# Redesigning a nanobody against a NifU domain protein

An asparagine on a helical face of the target, a bacterial NIF system FeS cluster assembly NifU C-terminal domain-containing protein, lay within reach of all three binding loops (CDRs) of the starting nanobody. All structures and binding outcomes here were predicted by computer, and none was measured in an experiment.

Target sequence: MPARANTNTAAEPAGHGASGQPAARSHAATRERIGTIINLIRPAVQSDGGDVEFVEFTPGGVVRIRLHGACVGCPSSIITLKSGIERNLRDHVPEVVRVEAVE

Starting nanobody: QVQLVESGGGLVQPGGSLRLSCAASGFPIELLPMTWVRQAPGKGPEWIADIYLKEPRIRDDSTKGRFTISRDNAKNTLYLQMTSLKPEDTALYYCTAGIPLGDGSRFLILYRGPGTQVTVSS

Co-folded model of the target and the binder:
Amino acid sequence: MPARANTNTAAEPAGHGASGQPAARSHAATRERIGTIINLIRPAVQSDGGDVEFVEFTPGGVVRIRLHGACVGCPSSIITLKSGIERNLRDHVPEVVRVEAVE
Amino acid sequence: QVQLVESGGGLVQPGGSLRLSCAASGFPIELLPMTWVRQAPGKGPEWIADIYLKEPRIRDDSTKGRFTISRDNAKNTLYLQMTSLKPEDTALYYCTAGIPLGDGSRFLILYRGPGTQVTVSS
């Protein structure tokens, strides 16, 4: 038997050389938190005739959203909403680097 | 379904005290900036106080030292403690929930309650 003290310690993950570091597991939990916050904002946007859809959370910390409806020719409204969503997410989810609006 | 419901208003004499409550449902109150706003008849809305990320801010003029904002996350309720009330404090008081804008000094209002009337009169 190995001469080490084995006191119910979790087994080590295989290899640190893989790009699939333990951050991938916390990535899924982080994605869930992002979704929760976006879902708080979504009904207010929907009641104004628009929508905000959570598209993806990248490994690099980018949250992609899709904005619908409202005034397509009113860029200041889109910029304001995206910026507010970004700030609120970053305040509660430090893993978020930025928010991008996609088509 | 997000809902904000204020209570605790009423008629009070000058110098009196009231504690306003804003019961929130549909979201944890600590996730969004929460604000107290008042509006007197014939006047525009007036920001009184807000709290976000455990950092309260209170209007730095006639209400400072008399009003205190707080929240109870377990009860999901926002409070405004008012003391030394004056006739000029007469207004409809309502709470809002929003998201931060720009550098975080201002908020976009997402949700608003119907308000509770405060009347300070002899």

Numbering runs sequentially along each chain, not by an antibody scheme. Each round changed the binder and compared it with the baseline, the leading design at that point.

## Round 1: E30W and L31S

In CDR1, Glu30 grazed target His92, while Leu31 packed against it and formed backbone hydrogen bonds to target Asn88 and His92. Predicted binding was far weaker, and the pair was dropped. The variant could not be placed reliably, so no contacts showed which change was responsible.

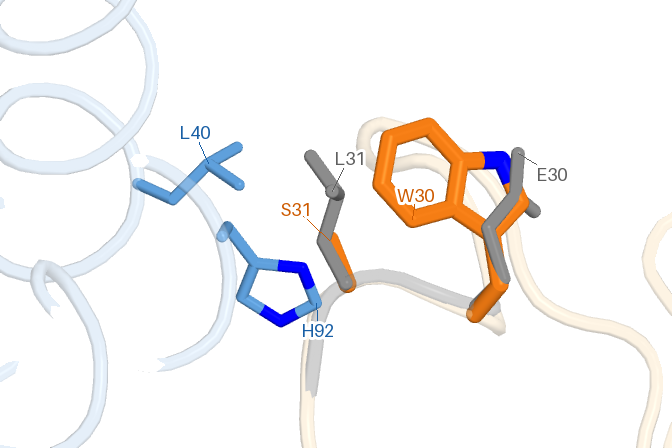
L31S and E30W overlaid on the earlier pose, with old side chains gray, new ones orange, and target Leu40 and His92 blue. Here and below, any dashes link polar atoms that lie close in one sampled model; a bond that most other predictions lack is treated as absent in the text.

## Round 2: L31N and Y52F

Binder Leu31, which rested on target His92, was changed along with Tyr52 of CDR2, which hydrogen-bonded to target Asn88, Asp91 and His92. The pair weakened predicted binding greatly and was discarded. Again no trustworthy pose emerged. Losing a hydrophobic side chain, a hydroxyl or both may have been the cause.

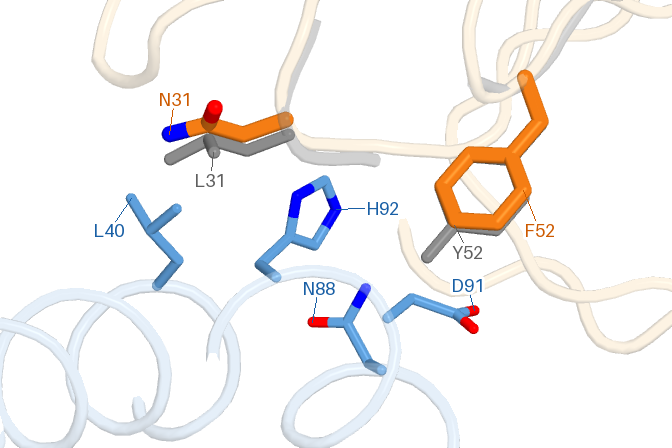
L31N and Y52F overlaid on the earlier pose, near target Leu40, Asn88, Asp91 and His92.

## Round 3: G102P and I109P

In CDR3, Gly102 brushed target Arg87, and Ile109 had no lasting contact. Predicted binding was stronger, and both prolines entered the baseline. Pro102 packed against target Ser83, while Pro109 found no partner. Binder Ile99 lost its contact with target Asn88, and binder Asp103 its backbone hydrogen bond to target Arg87. Proline restricts the backbone and may have steadied the loop, but neither change was tested alone.

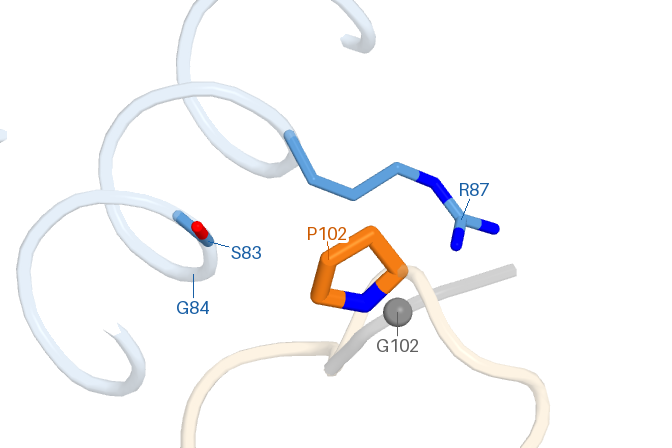
G102P beside target Ser83, Gly84 and Arg87.

## Round 4: I99L

Ile99 of CDR3 lay against target Ile41 and Gly84. With leucine there, predicted binding grew stronger, and the change was kept. Leu99 retained both contacts and added target Ile85 and Asn88. Leucine branches one carbon farther from the backbone, which probably fitted this largely hydrophobic patch better at the same size.

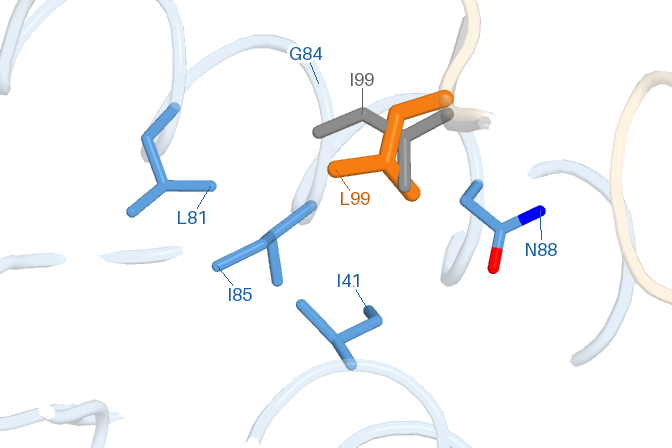
I99L among target Ile41, Leu81, Gly84, Ile85 and Asn88, with the old binder overlaid on the new pose.

## Round 5: E55R and L108I

Glu55 in CDR2 had no regular partner, and Leu108 in CDR3 touched target Leu81. Predicted binding was about the same, so the baseline stood. Arg55 also went unpartnered, while Ile108 met target Thr80 instead, apparently an even trade.

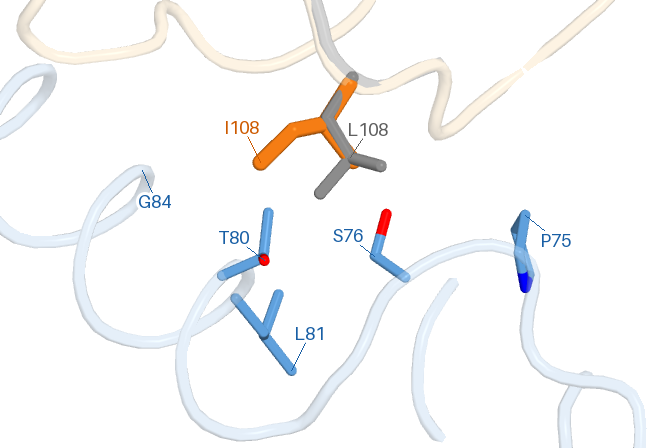
L108I near target Thr80, Leu81 and Gly84.

## Round 6: P56V and R57N

Neither Pro56 nor Arg57 in CDR2 touched the target consistently. Replacing them left predicted binding essentially unchanged, and neither change was kept. The new residues were no more engaged. The pose moved, and binder Leu101 gained packing with target Thr80 and a backbone hydrogen bond to target Arg87, without evident benefit.

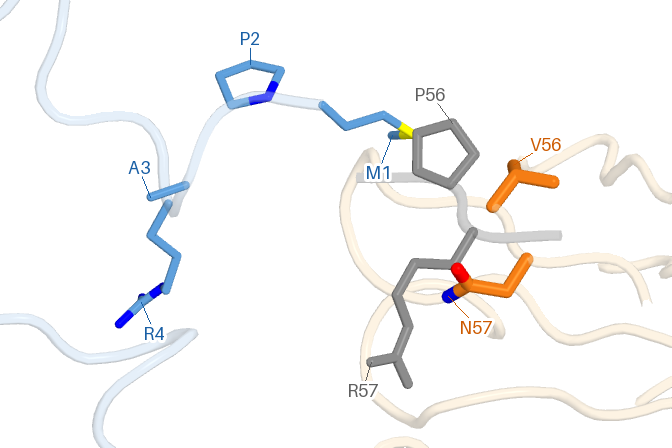
P56V and R57N with target Met1, Pro2, Ala3 and Arg4.

## Round 7: L32F and P56T

Leu32 in CDR1 only just reached target Asn88, and binder Pro56 had no stable contact. This pair gave stronger predicted binding and was carried forward. Phe32 packed against target Leu40, Ile41 and Asn88, whereas Thr56 stayed unengaged. A larger ring filling hydrophobic space is the likelier explanation, although the changes were not separated.

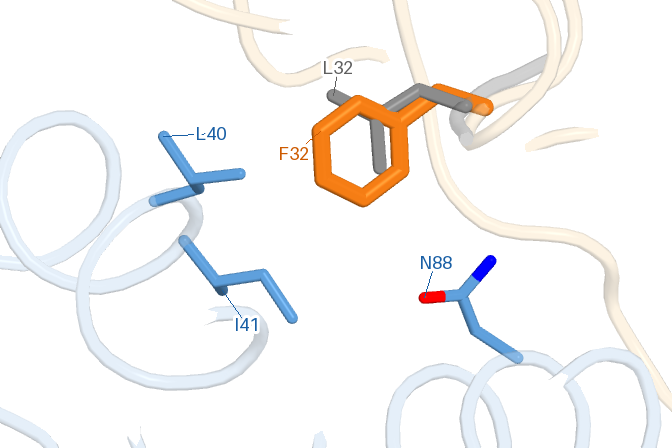
L32F beside target Leu40, Ile41 and Asn88.

## Round 8: E30D

Binder Glu30 made glancing contact with target His92. Shortening it made little difference to predicted binding, and the baseline kept glutamate. Asp30 touched the histidine just as lightly, suggesting that the length of this acidic side chain mattered little.

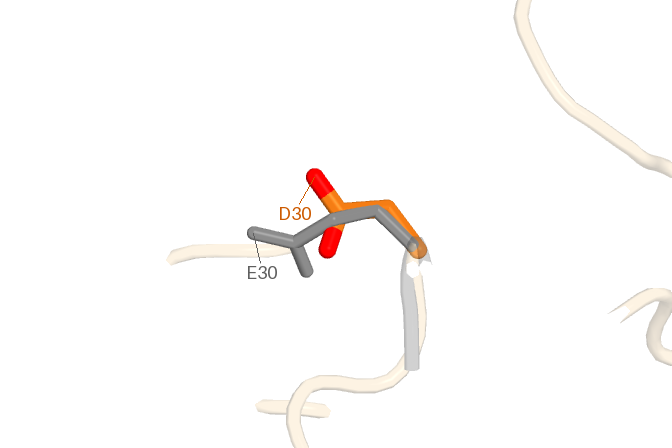
E30D, with no target residue near enough to draw.

## Round 9: P100E

Pro100 in CDR3 rested on target Arg87 and Asn88. Predicted binding held roughly level, and proline stayed. Glu100 formed salt bridges with target Arg4 and Arg87 in a shifted pose. Binder Pro102 gained a backbone hydrogen bond to target Arg87 but left target Ser83, and binder Leu108 left target Leu81. The lost packing may have offset the new charge pairs.

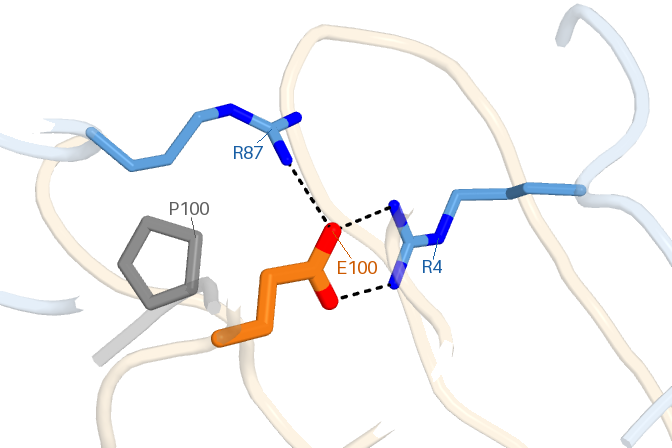
P100E with target Arg4 and Arg87, the old binder overlaid on the new pose.

## Round 10: P102E and Y111I

In CDR3, Pro102 touched target Ser83, while Tyr111 hydrogen-bonded to the backbone of target Leu40 and Ala44 and packed against the latter. Much weaker predicted binding ruled the pair out. In an altered pose, Glu102 made a backbone hydrogen bond to target Arg87 but approached the like-charged target Glu86. Ile111 kept only the packing. Repulsion and lost hydrogen bonds could each have contributed, outweighing new contacts from binder Val2 and Pro28.

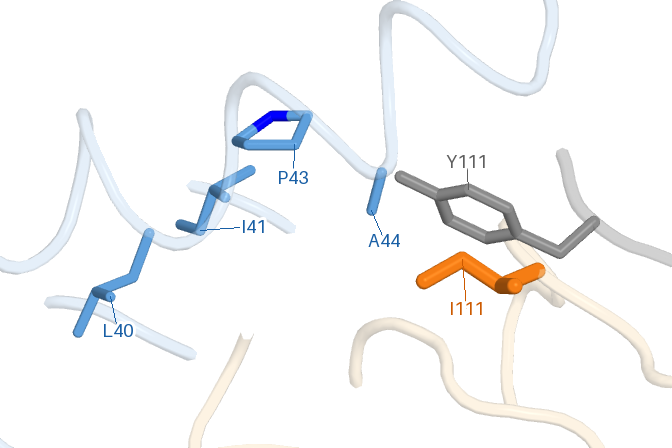
Y111I near target Leu40, Ile41, Pro43 and Ala44.

## Round 11: Y52G

Binder Tyr52 leaned on target Asp91 and hydrogen-bonded to it and to target Asn88 and His92. Without that side chain, predicted binding was weaker, so tyrosine remained. Gly52 made no lasting contact. Binder Leu53 picked up target His92, while binder Leu31 lost a contact it had acquired with target Ile37. The missing polar network probably explained the decline.

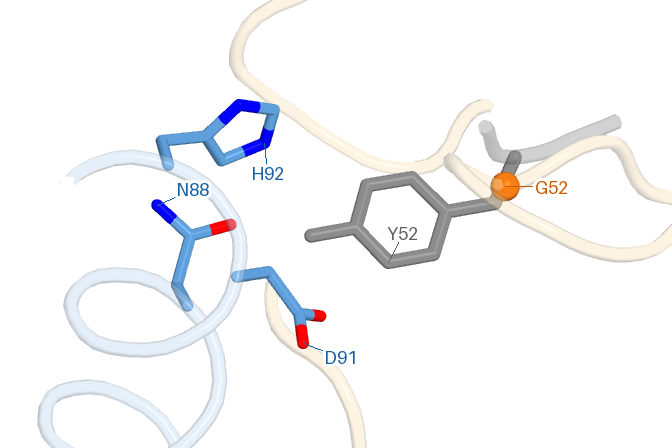
Y52G facing target Asn88, Asp91 and His92.

## Round 12: L99S and P100H

Binder Leu99 sat among target Ile41, Gly84, Ile85 and Asn88, and its neighbor Pro100 touched target Arg87 and Asn88. Predicted binding weakened sharply, and both changes were set aside. Ser99 merely skimmed target Gly84 and Ile85, and His100 held only target Arg87. Serine was probably too small and polar for this patch, though the histidine may have added to the loss.

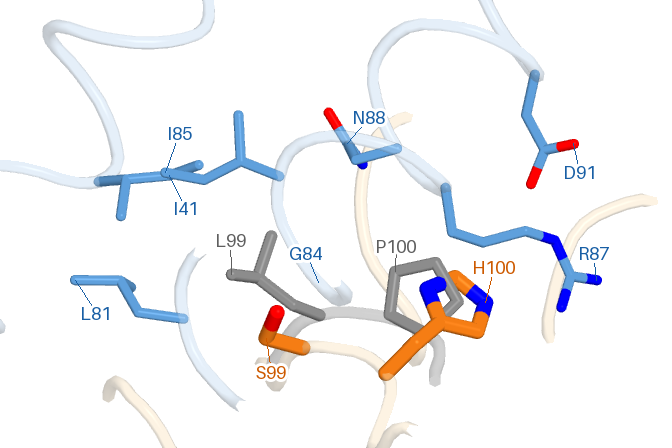
L99S and P100H among target Ile41, Gly84, Ile85, Arg87 and Asn88.

## Round 13: L110D

Leu110 of CDR3 covered target Ile41 and Ala44. This single change made predicted binding far weaker and was rejected. Asp110 gave up that packing and lay near target Asp48, while binder Leu99, Leu108 and Tyr111 also lost contacts. Exchanging a hydrophobic anchor for a repelled negative charge likely loosened much of the loop.

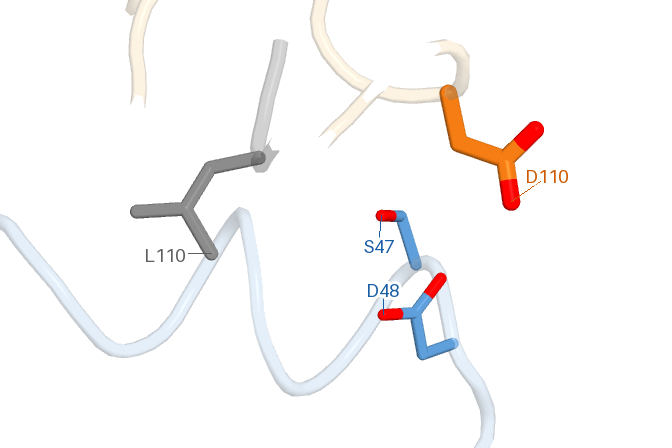
L110D near target Ser47 and Asp48, with the old binder overlaid on the new pose.

## Round 14: Y111L

Binder Tyr111 lay on target Ala44 and bonded to the target backbone there and at Leu40. Predicted binding was much weaker with leucine, leaving the baseline intact. The pose shifted, and Leu111 only brushed target Ser47. Like isoleucine earlier, leucine lacked the reach and hydroxyl of tyrosine, suggesting that hydrophobicity alone was insufficient here.

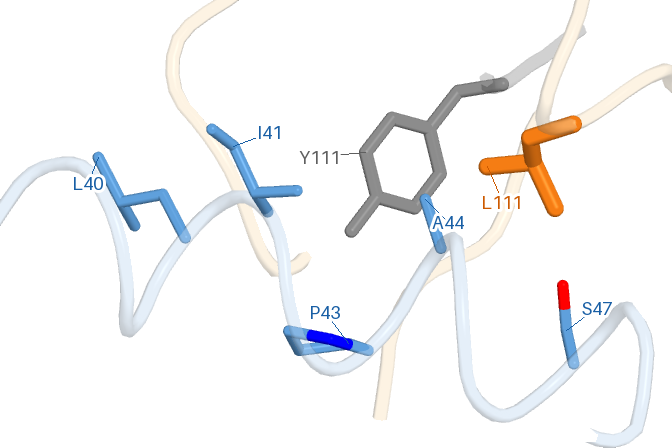
Y111L beside target Leu40, Ala44 and Ser47.

## Round 15: L31G and L53I

The side chain of binder Leu31 touched target Ile37 and His92, and Leu53 in CDR2 touched target Asp91. The result was far weaker predicted binding, and neither change survived. Gly31 kept the backbone hydrogen bonds but none of the packing, while Ile53 still met target Asp91. Binder Phe32 and Tyr52 both lost hold of target Asn88. The contacts pointed toward the glycine, without isolating it.

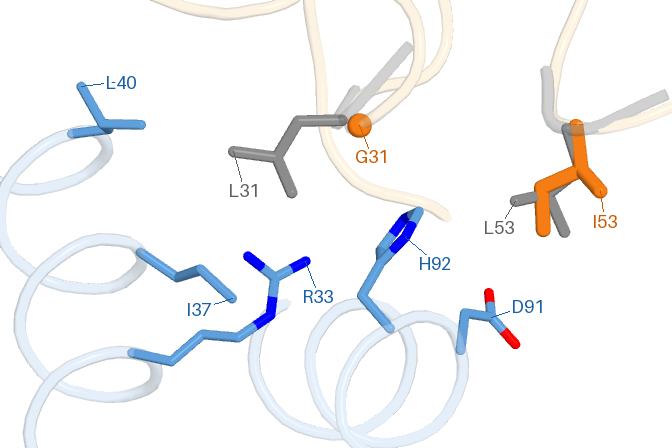
L31G and L53I near target Ile37, Leu40, Asp91 and His92.

## Round 16: S105D

Ser105 in CDR3 had no consistent target partner. Predicted binding scarcely moved, and serine was retained. Asp105 was equally unengaged, which probably explained why the added charge was tolerated.

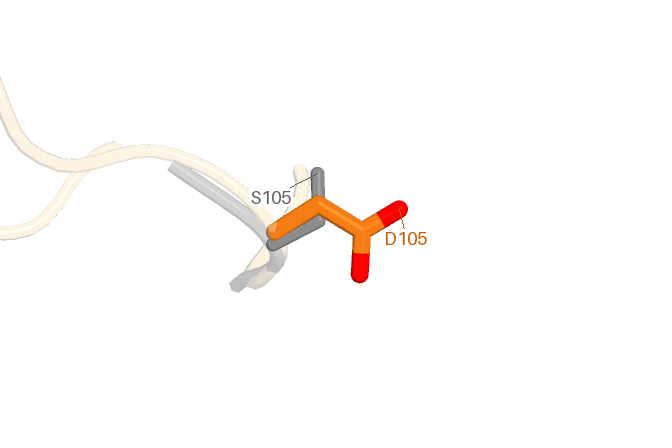
S105D, with no target residue near enough to draw.

## Round 17: F32Y and L101V

Binder Phe32 packed against target Leu40, Ile41 and Asn88. Leu101 in CDR3 touched target Thr80 and made a backbone hydrogen bond to target Arg87. Together the changes left predicted binding much weaker and were abandoned. Tyr32 bonded to the backbone of target Ile37 but lost target Ile41, and Val101 had no stable contact. Binder Leu31 and Tyr52 lost contacts too. The added hydroxyl may have disturbed a snug site, or valine may have been too short.

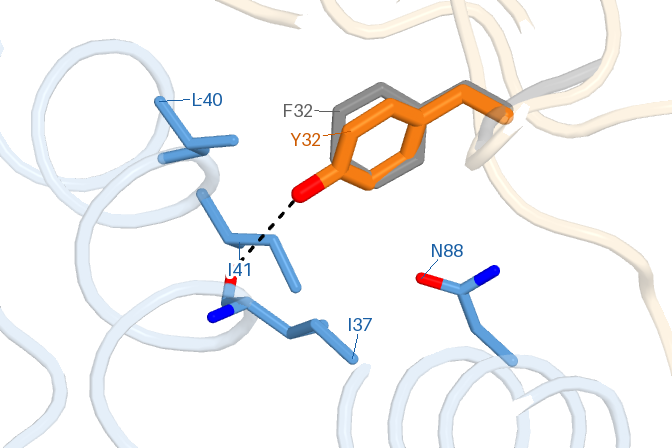
F32Y among target Ile37, Leu40, Ile41 and Asn88.

## Round 18: L99I and P100H

Binder Leu99, in contact with target Ile41, Gly84, Ile85 and Asn88, reverted to isoleucine, and Pro100, against target Arg87 and Asn88, became histidine. Predicted binding came out weaker, so the baseline held. In a displaced pose, Ile99 lost target Ile85 and Asn88, His100 only grazed target Gly84 and Arg87, and binder Tyr111 left target Ala44. This agreed with the preference for leucine in round 4, though the histidine's share remained unknown.

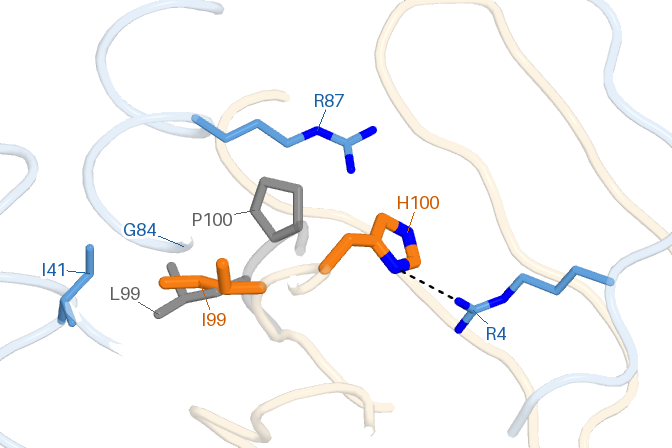
L99I and P100H with target Arg4, Ile41, Gly84 and Arg87, the old binder overlaid on the new pose.

## Round 19: E30R and Y52F

Binder Glu30 lightly touched target His92, and binder Tyr52 hydrogen-bonded to target Asn88, Asp91 and His92. Predicted binding was far weaker, and the pair was not adopted. Arg30 sat near the positive target Arg33, while Phe52 still packed against target Asp91 but made no hydrogen bonds. Since removing the whole tyrosine side chain had cost less, repulsion may have compounded the loss of the hydroxyl.

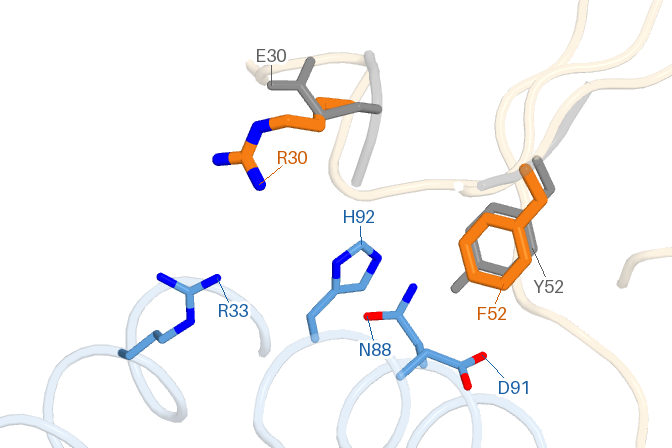
E30R and Y52F near target Arg33, Asn88, Asp91 and His92.

## The final design: L32F, P56T, I99L, G102P and I109P

The best design was the baseline reached in round 7. Its predicted binding was far stronger than that of the starting nanobody, and its interface was modelled with confidence.

Final sequence: QVQLVESGGGLVQPGGSLRLSCAASGFPIELFPMTWVRQAPGKGPEWIADIYLKETRIRDDSTKGRFTISRDNAKNTLYLQMTSLKPEDTALYYCTAGLPLPDGSRFLPLYRGPGTQVTVSS

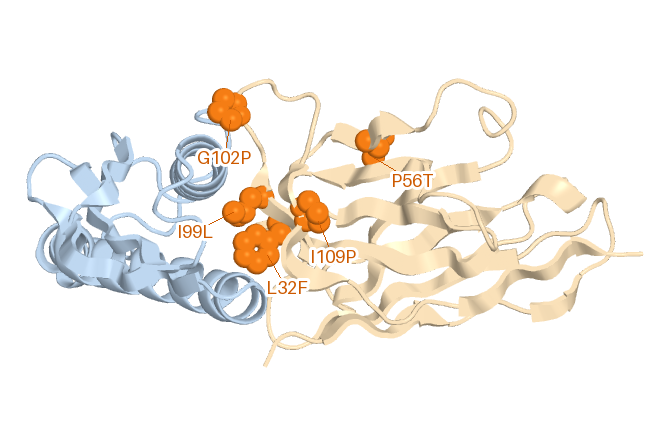
The final complex, with the target pale blue, the binder pale orange and the side chains that differ from the start as orange spheres.

## What the predictions favored

The predictions favored closely fitted hydrophobic side chains over the target's helical patch of Ile37, Leu40, Ile41, Ala44, Gly84 and Ile85. On the binder, single changes supported leucine at 99 and 110. Leucine at 31 and 101, phenylalanine at 32 and proline at 102 also contacted the target, but their support came only from paired changes. Tyrosine was preferred at binder position 52, bonding to target Asn88, Asp91 and His92, and at 111, bonding to the target backbone at Leu40 and Ala44. Binder positions 55 to 57 and 105 made no regular contact and tolerated the changes tried.

The predictions argued against small or polar replacements for the hydrophobic anchors, and against removing either tyrosine. Variants that put a like charge near target Asp48, Glu86 or Arg33 all had much weaker predicted binding, although each also lost contacts. New salt bridges brought no predicted gain when packing was lost alongside them.